# Designing a Nanobody Against a Bifidobacterium Nucleotidyltransferase

The target is a nucleotidyltransferase family protein from Bifidobacterium, shown here as a sequence that may be one domain of it.

Target sequence: MKALDVISRVAMPQQIAEIARPIALQHHVNELYLFGSMARGEGHTDSDIDFIYQFDDTANPMIDEWALRDDLVSTFGREIDLVKNDTLPLNCRTDWLKCSV

Starting nanobody, numbered straight along the chain: QVQLQESGGGLVQAGDSLRLSCAASGRIFSIYEMGWFRQAPGKEREFVAASDSTTNYADSVKGRFTISRNNAKNTVYLQMNSLKPEDTAVYYCVADILFEIDGLGYYYSEYYWGQGTQVTVSS

Computed backbone of the complex, before any changes:
């Protein structure tokens, strides 16, 4: 049963962040941010969920990205867009919602 | 706008060799990593090989498969030798593609997947 599928309604950005945080931690992610329509509270039941993330130093990036994507898709029942933050200063973007510490 | 296109799949007999190719096209600043996954019918998709500073192989293919890249063509190859029936699967190309944010000097990357190419190994 998918986390968002049961209620067929727009999930709150904080609910998405709370669900995603432990999943990201399992896959060696030390920074995770929700962005796009879901972060702005403008998402719909069929909207993609957009995340920006960064792996910690222990990750195997290709394997861990696949596992992260698979878990997020299974959990949210939606298309997941994952963007890896390589050089973008996070303090320049106020419309992102941090999902982890 | 970015597309990965696999080729080189087909039907072969056990012991044969095949070479898969995957070309990335579209607006690309650079490619950090390219690799291969595969999925047999009724099974989960599994890692096969990655080419870059973290190059590795799945245990089931070590010594038989070799990954290589032509960076000028944004193309990755998988040389598959001594093929076995258990290598039968759809093979998917994957790439971690770097994008430049216009005018800011910042970069981000995203993983892209191909549509897959079928490899069938008969005994």
């Amino acid at each position: 049963m998918k986390a968002l599928d049961v209620i067929s309604r727009v999930a709150m950005p904080q609910q998405i962040a709370e669900i995603a945080r432990p999943i990201a931690l399992q896959h060696h992610v030390n920074e995770l941010y929700l962005f796009g329509s879901m972060a702005r509270g403008e998402g719909h039941t069929d909207s993609d969920i957009d995340f920006i993330y960064q792996f910690d130093d222990t990750a195997n990036p290709m394997i861990d990205e696949w596992a992260l994507r698979d878990d997020l898709v299974s959990t949210f029942g939606r298309e997941i867009d994952l963007v890896k933050n390589d050089t973008l200063p996070l303090n320049c973007r106020t419309d992102w919602l941090k999902c982890s510490v | 706008q970015v597309q990965l296109q696999e080729s080189g799949g087909g039907l072969v007999q056990a012991g044969d060799s095949l070479r898969l190719s995957c070309a990335a096209s579209g607006r690309i600043f650079s490619i950090y990593e390219m690799g291969w996954f595969r999925q047999a019918p009724g099974k989960e998709r599994e890692f096969v090989a990655a080419s870059d500073s973290t190059t590795n192989y799945a245990d089931s293919v070590k010594g038989r498969f070799t990954i290589s890249r032509n960076n000028a063509k944004n193309t990755v190859y998988l040389q598959m030798n001594s093929l076995k029936p258990e290598d039968t699967a759809v093979y998917y190309c994957v790439a971690d593609i770097l994008f430049e944010i216009d005018g800011l000097g910042y970069y981000y990357s995203e993983y892209y997947w191909g549509q897959g190419t079928q490899v069938t190994v008969s005994s």

Every structure and every outcome below is a structure prediction model's opinion of the interface; nothing here was measured in a lab.

## Around K84, D86 and M62

Step 1 makes two changes in CDR3, S109D and E110F. In the starting design, the binder's S109 pairs backbone to backbone with the target's K84 and also hydrogen-bonds to D86. Its neighbor E110 sits close to the target's D81, negative beside negative. The pair is predicted to be deleterious, so the start remains the running best. The model doesn't place either new side chain with confidence. One possible reason is that D109 brings a negative charge toward D86, which is also negative. F110 removes an awkward charge, but any benefit from that doesn't show.

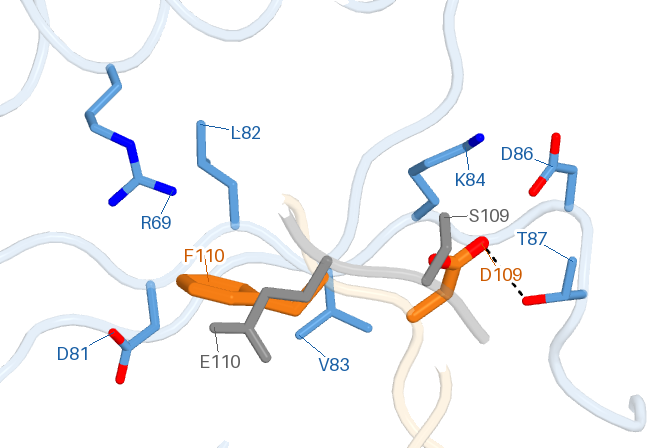
S109D and E110F near the target's D81, K84, D86 and T87, with old side chains in gray, new ones in orange and target residues in blue. The close-ups each come from a single predicted structure, whose polar contacts are dashed; the text goes by what most predictions agree on, which may be fewer bonds.

Step 2 returns to S109 with S109N and adds D96Y. D96, also in CDR3, forms a salt bridge with the target's K84, while S109 has the same two bonds as before. Predicted binding is reduced, and neither change is kept. The new contacts can't be read reliably. Tyrosine has no negative charge to offer K84, so the lost salt bridge probably contributes, though the effect of S109N can't be separated from it.

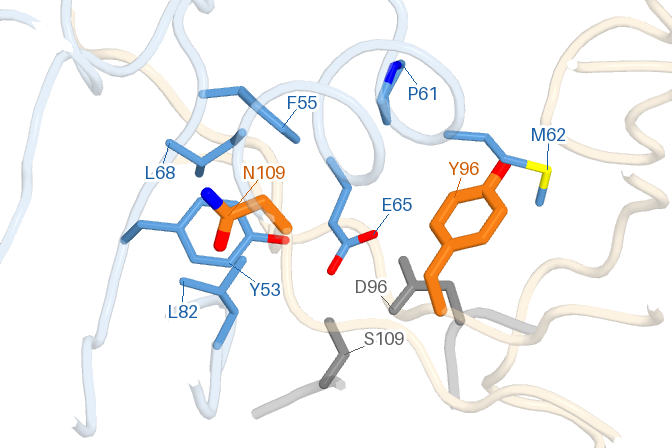
S109N and D96Y, laid onto the earlier design's pose, with the target's Y53, P61, M62 and E65 among the residues drawn.

Step 3 pairs Y32E in CDR1 with V94Y at the base of CDR3. Y32 rests against the target's D86, and V94 is a small nonpolar contact for M62. This variant ranks lower than the running best, which stays as it was. The model is unsure where both new residues go. A glutamate at 32 would face D86 with a like charge, a likely problem. The bulk of Y94 may be another, and the step can't say which matters more.

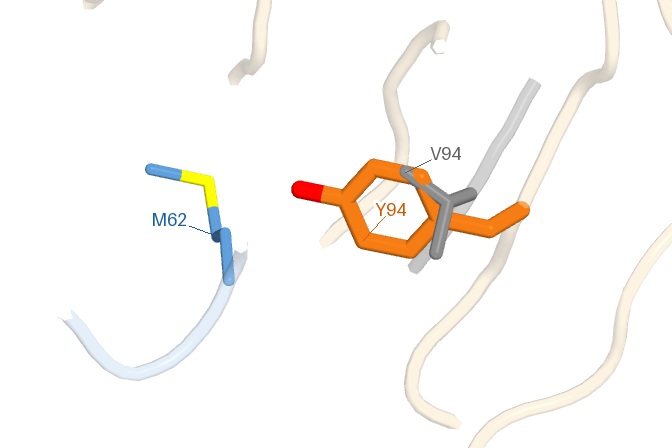
V94Y beside the target's M62.

Step 4 changes two CDR3 tyrosines, Y106A and Y111K. Y106 covers the target's T87, L88 and P89. Y111 lies against M62 and E65, and its side chain hydrogen-bonds to the backbone of M62. Computed binding goes down, and both tyrosines stay. No dependable contacts emerge for the replacements. Both changes remove an aromatic ring from a surface it was covering, which plausibly costs more than K111's positive charge could recover near E65.

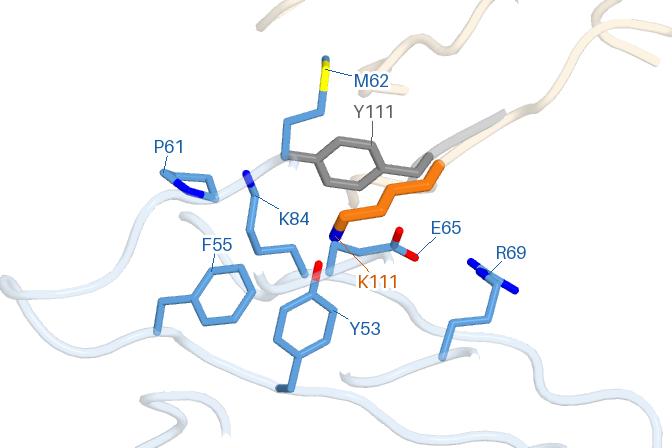
Y111K, laid onto the earlier design's pose, near the target's M62, E65 and K84.

## The loop from T87 to P89

Step 5 tries Y106A again, this time with Y107F. Y106 still covers T87, L88 and P89. Y107 holds T87 through its own backbone, with one bond to the target's backbone and another to T87. The variant is expected to be a weaker binder than the running best, so neither change is adopted. The predicted placement of both residues is uncertain. Alanine offers far less nonpolar surface than tyrosine, but this step alone can't divide the blame.

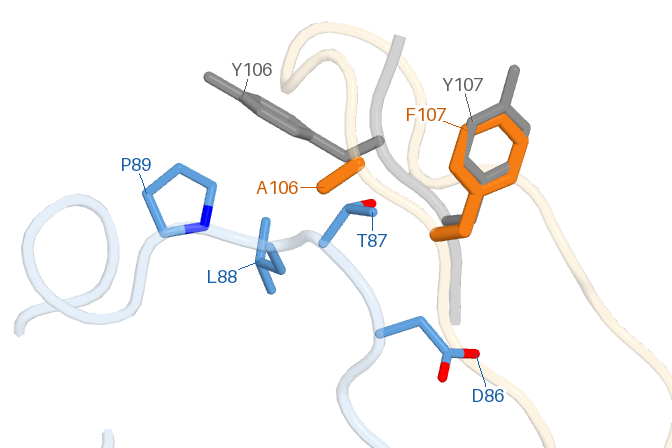
Y107F and Y106A, laid onto the earlier design's pose, beside the target's D86, T87, L88 and P89.

Step 6 makes Y107F by itself, starting from the same backbone bonds to T87. It is predicted to be beneficial and becomes the running best. F107 keeps both backbone bonds and now also rests against the target's D86. Nearby, Y32 gains a hydrogen bond to D86 while S109 loses its own. The bonds to T87 come from the backbone, which may be why the side chain can change without losing them. The comparison with step 5 is useful too: the two variants differ only by Y106A, so the model's objection there points to the loss of Y106.

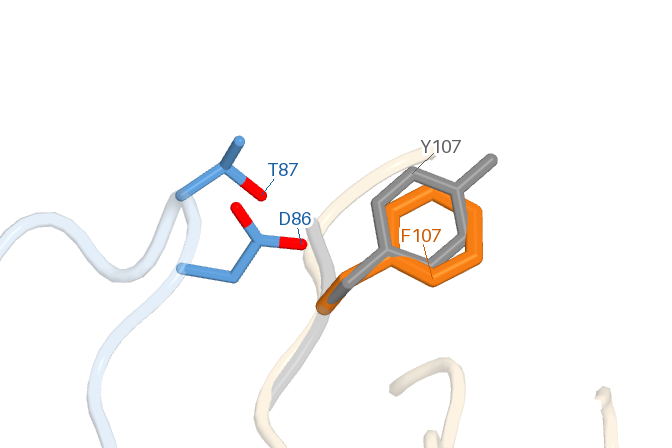
Y107F next to the target's D86 and T87.

Step 7 combines E33Y in CDR1 with I101M in CDR3. E33 lies against the target's M62, and I101 touches L88. Predicted binding is sharply reduced, and the running best is unchanged. Neither new residue settles into a trustworthy position. Tyrosine is much larger than glutamate and may not fit in the space beside M62. I101M is the milder swap, but its share of the loss is unknown.

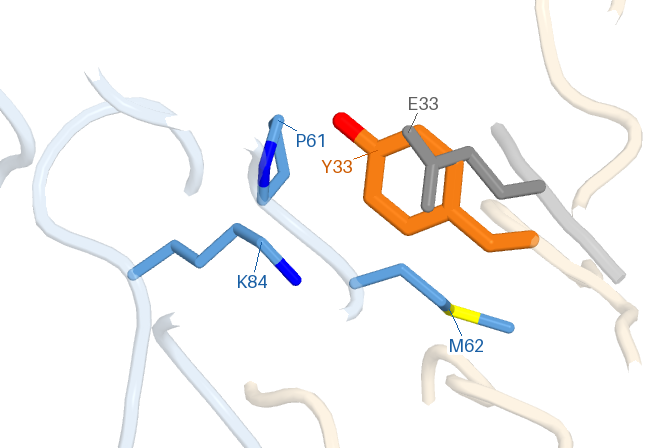
E33Y near the target's P61, M62 and K84.

Step 8 is a single change, G105Q. G105 sits in CDR3 just before the tyrosines and makes only slight contact with the target's T87. The change is predicted to be strongly deleterious and is dropped. Q105 has no well-defined contacts in the model. So little was touching the target here that lost contacts don't explain the result. A more likely cause is the loop itself, since glycine allows backbone shapes that residues with side chains find difficult.

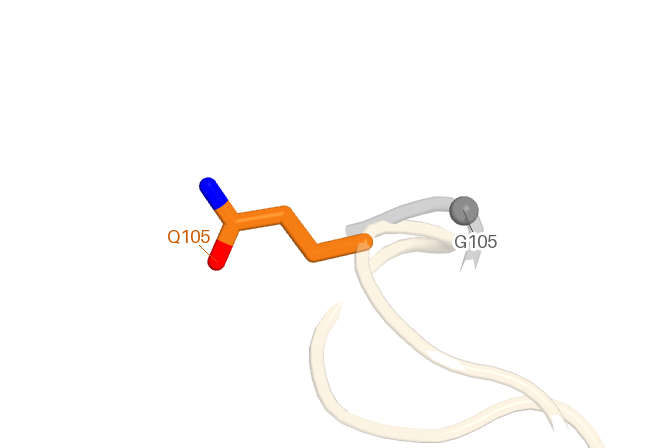
G105Q in CDR3, with no target residue close enough to be drawn.

## From D81 to W96

Step 9 makes F99Q and E110R, both in CDR3. F99 has no steady contact with the target. E110 now only grazes the target's L82 and V83, with the negative D81 close by. The pair ranks higher than the running best and replaces it. R110 forms a salt bridge with D81 and lies along V83, while Q99 still touches nothing steadily. F107 gives up its contact with D86. Turning a negative residue into a positive one beside D81 is the natural explanation, although F99Q was never tested alone.

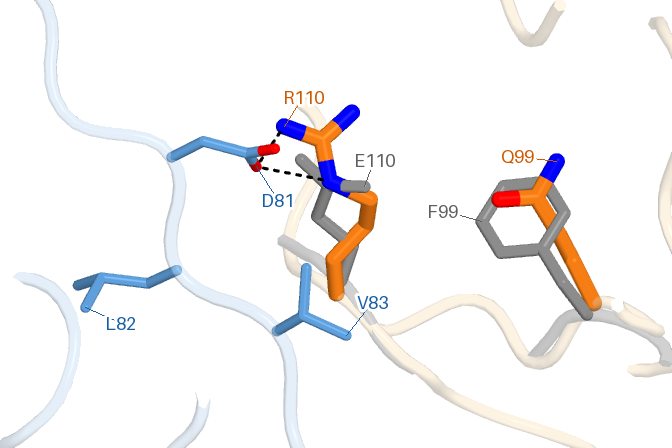
E110R and F99Q, with the target's D81, L82 and V83.

Step 10 changes Y32N and R110K. Y32 rests against the target's D86, and R110 has its salt bridge with D81 and its contact with V83. Computed binding goes down, so Y32 and R110 both stay. K110 reproduces both of R110's contacts, but N32 makes no steady contact at all. Elsewhere, F107 loses its backbone bonds to T87, and Y106 moves off L88 to touch C92. F37 picks up I63, and L98 picks up T87. Because lysine keeps the positive charge, the missing aromatic ring at 32 looks like the likelier cause, but that remains an inference.

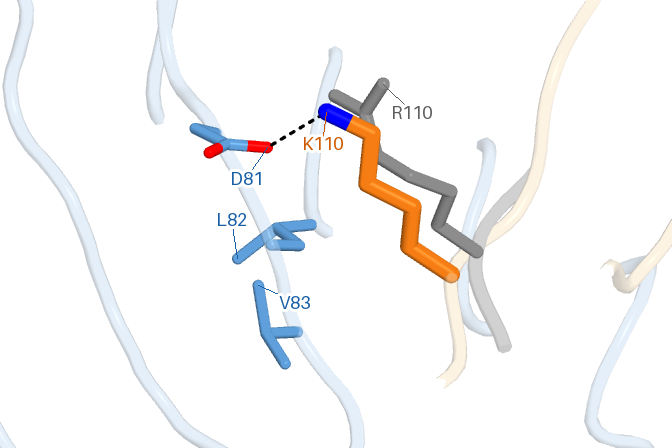
R110K beside the target's D81, L82 and V83.

Step 11 pairs S30G in CDR1 with I101F in CDR3. S30 has no steady contact with the target, and I101 touches only L88. The variant is expected to be a stronger binder and becomes the running best. F101 still touches L88 and now reaches R93 and W96 as well. G30 remains clear of the target, and R110 loses its contact with V83 while keeping its salt bridge. The larger aromatic side chain plausibly helps by covering more of the target, though S30G could also contribute.

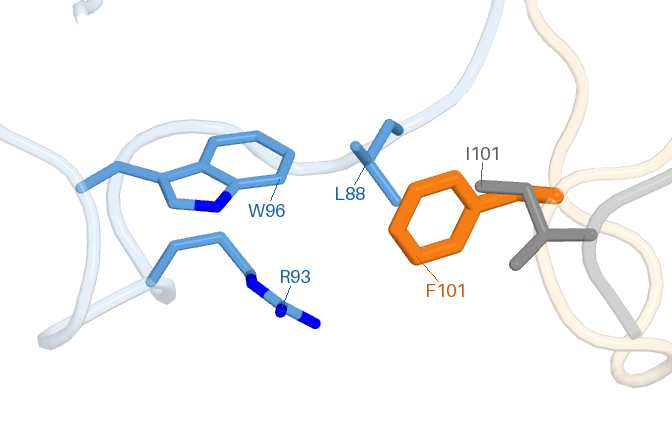
I101F among the target's L88, R93 and W96.

## The charged strand and the loop beside it

Step 12 changes D96E and S109P. D96 still has its salt bridge with the target's K84, and S109 still pairs with K84 backbone to backbone. Predicted binding falls by a large margin, and both changes are left out. The model commits to no clear position for either residue. Glutamate keeps the negative charge, so charge alone doesn't explain the loss. Proline is a plausible culprit, because its ring restricts the backbone just where a backbone bond is needed.

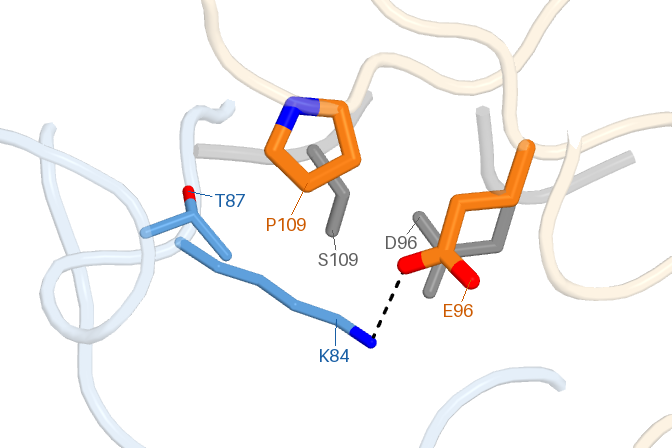
S109P and D96E near the target's K84 and T87.

Step 13 makes Y106R and R110L. Y106 rests against the target's L88 and P89, and R110 holds D81 through its salt bridge. The pair is predicted to be far worse than the running best, which carries on unchanged. The new contacts are too uncertain to interpret. Leucine can't form a salt bridge with D81, and R106 puts a charge where an aromatic ring met nonpolar residues. Either change could hurt, and the step doesn't separate them.

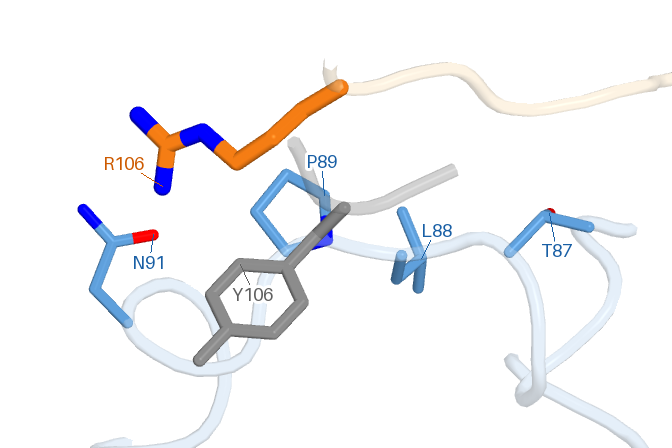
Y106R beside the target's T87, L88, P89 and N91.

Step 14 changes F101I, which restores the starting residue, together with R110V. F101 covers the target's L88, R93 and W96, and R110 bonds with D81. This variant ranks much lower, so F101 and R110 are retained. I101 makes only faint contact with L88. V110 sits against V83 but has no charge for D81. The losses spread: Y32 no longer hydrogen-bonds to D86, Y106 leaves L88, and F107 loses a backbone bond with D86. The smaller side chain at 101 and the missing charge at 110 both fit the result.

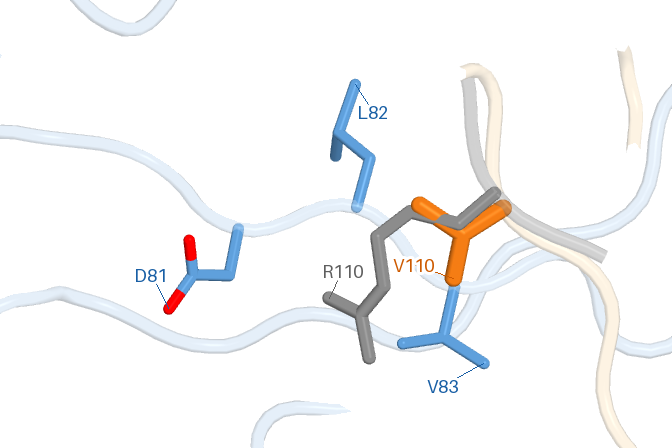
R110V near the target's D81, L82 and V83.

Step 15 makes Y32F in CDR1 and L98E in CDR3. Y32 hydrogen-bonds to the target's D86 and rests against it, and L98 touches the same residue. The pair is predicted to be neutral, and the running best is kept as it is. F32 now makes only light contact with D86, E98 places a like charge near it, and F101 loses its contact with L88. On contacts alone this looks like a step down, so they don't explain why the prediction barely moves.

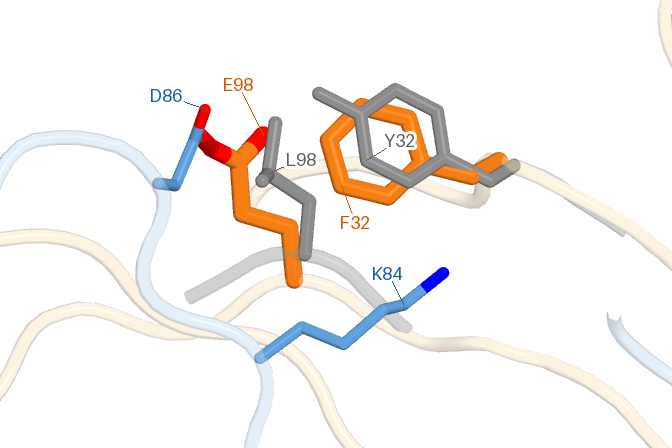
Y32F and L98E around the target's K84 and D86.

## Back to M62, K84 and D86

Step 16 changes Y108L and Y111A. Y108 lies against the target's V83. Y111 covers M62, E65 and K84, and its side chain hydrogen-bonds to M62's backbone. The variant is expected to be a much weaker binder, and both tyrosines remain. The model gives no firm placement for the new residues. Alanine has neither the ring nor the hydroxyl group of Y111, so that loss probably matters. Y108L may add to it.

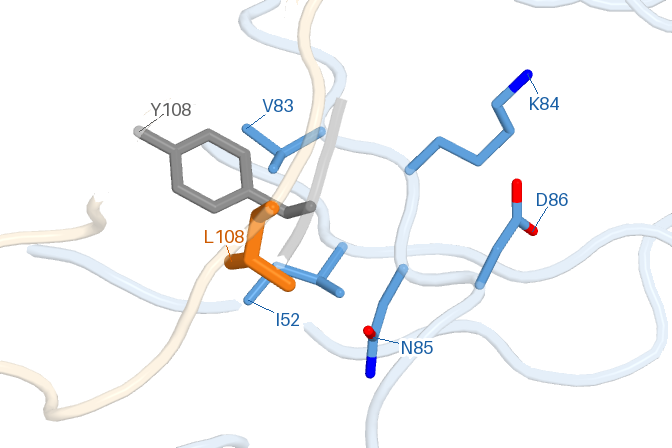
Y108L with the target's I52, V83, K84, N85 and D86.

Step 17 makes D96W and S109E. The running best still has the salt bridge from D96 to the target's K84 and the backbone pairing between S109 and K84. The pair is predicted to be strongly deleterious, and neither change is carried forward. Where the new side chains would sit is unclear. Tryptophan is large and uncharged, so it can't replace the salt bridge. E109 does bring a negative charge close by, but evidently not enough to rescue the design in the model.

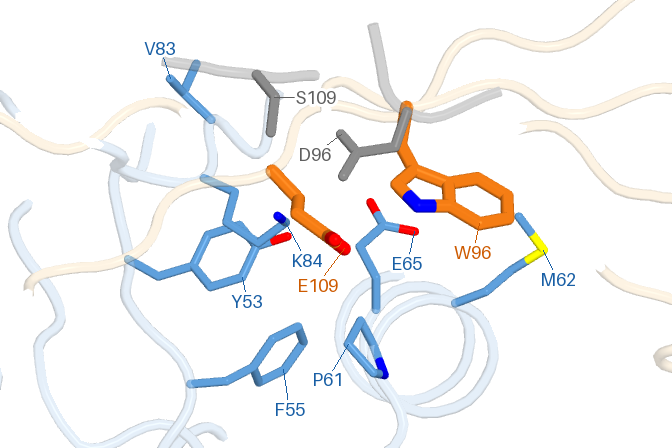
S109E and D96W, laid onto the earlier design's pose, with the target's M62, E65, V83 and K84 among the residues drawn.

Step 18 pairs D52G in CDR2 with F107M in CDR3. D52 has no steady contact with the target. F107 rests against D86, pairs with D86 and T87 backbone to backbone, and makes a further backbone bond to T87. Predicted binding is improved, and both changes are carried forward. M107 keeps every one of those contacts, and G52 still touches nothing steadily. The one gain is elsewhere, where E33's side chain now hydrogen-bonds to the backbone of M62. The contacts don't show which change is responsible.

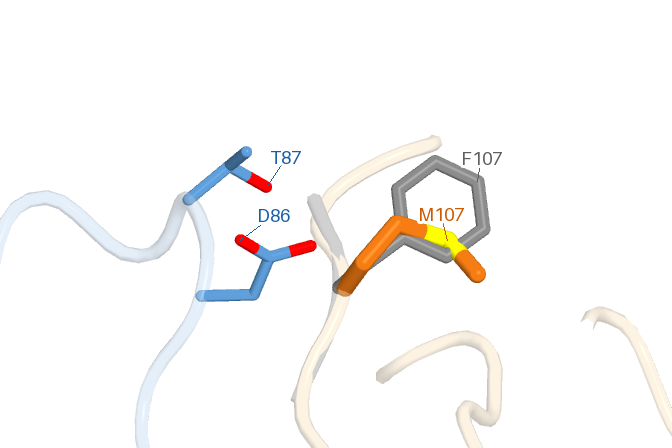
F107M next to the target's D86 and T87.

This last design is the best overall, and it is predicted to be far better than the start. It carries S30G, D52G, F99Q, I101F, Y107M and E110R.

Final sequence: QVQLQESGGGLVQAGDSLRLSCAASGRIFGIYEMGWFRQAPGKEREFVAASGSTTNYADSVKGRFTISRNNAKNTVYLQMNSLKPEDTAVYYCVADILQEFDGLGYMYSRYYWGQGTQVTVSS

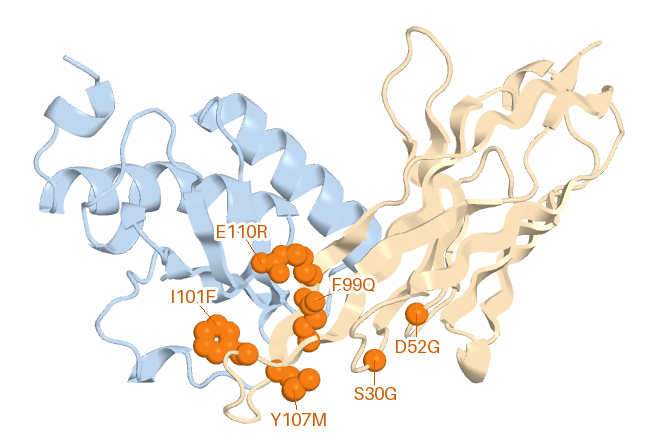
The whole final complex, with the target in pale blue, the binder in pale orange, and the side chains that differ from the start as orange spheres.

## What this target wants from a binder

The predictions favor a binder that meets the target's charges with opposite ones and covers its nonpolar patches with aromatic rings, mostly from CDR3.

The clearest charge lesson is at position 110, beside the target's D81. Arginine is favored there over the original glutamate, and phenylalanine, leucine and valine all sit in variants that rank lower. Lysine preserves the contacts, but its only trial also removed Y32. At position 96, aspartate pairs with K84. Glutamate, tyrosine and tryptophan all did poorly there, but each was tested alongside a change at S109, so the two positions can't be judged apart. The safest course is to leave both alone, with S109 keeping its backbone pairing to K84.

For the stretch from T87 to P89, the predictions favor tyrosine at 106; alanine and arginine do poorly, and the alanine result is the better isolated. Phenylalanine is the best residue seen at 101, where it reaches L88 and W96 in the final design. Position 107 is more forgiving: its backbone holds T87, and phenylalanine and then methionine are both accepted.

Around M62, the favored set is E33, V94 and Y111, supported by F37 and A50. Y111 does two jobs, covering the surface and hydrogen-bonding to M62's backbone, and neither lysine nor alanine replaces it. Near D86, an aromatic residue at 32 looks sensible. Tyrosine is the safe choice, phenylalanine appears tolerable, and glutamate and asparagine appear only in variants that do worse.

What to avoid follows from this: extra negative charge near D81 or D86, small or charged replacements for the key tyrosines, and a side chain at G105, whose single change brought a large predicted loss. The changes at 30, 52 and 99 touch nothing steadily and always came with a partner, so their own value remains open.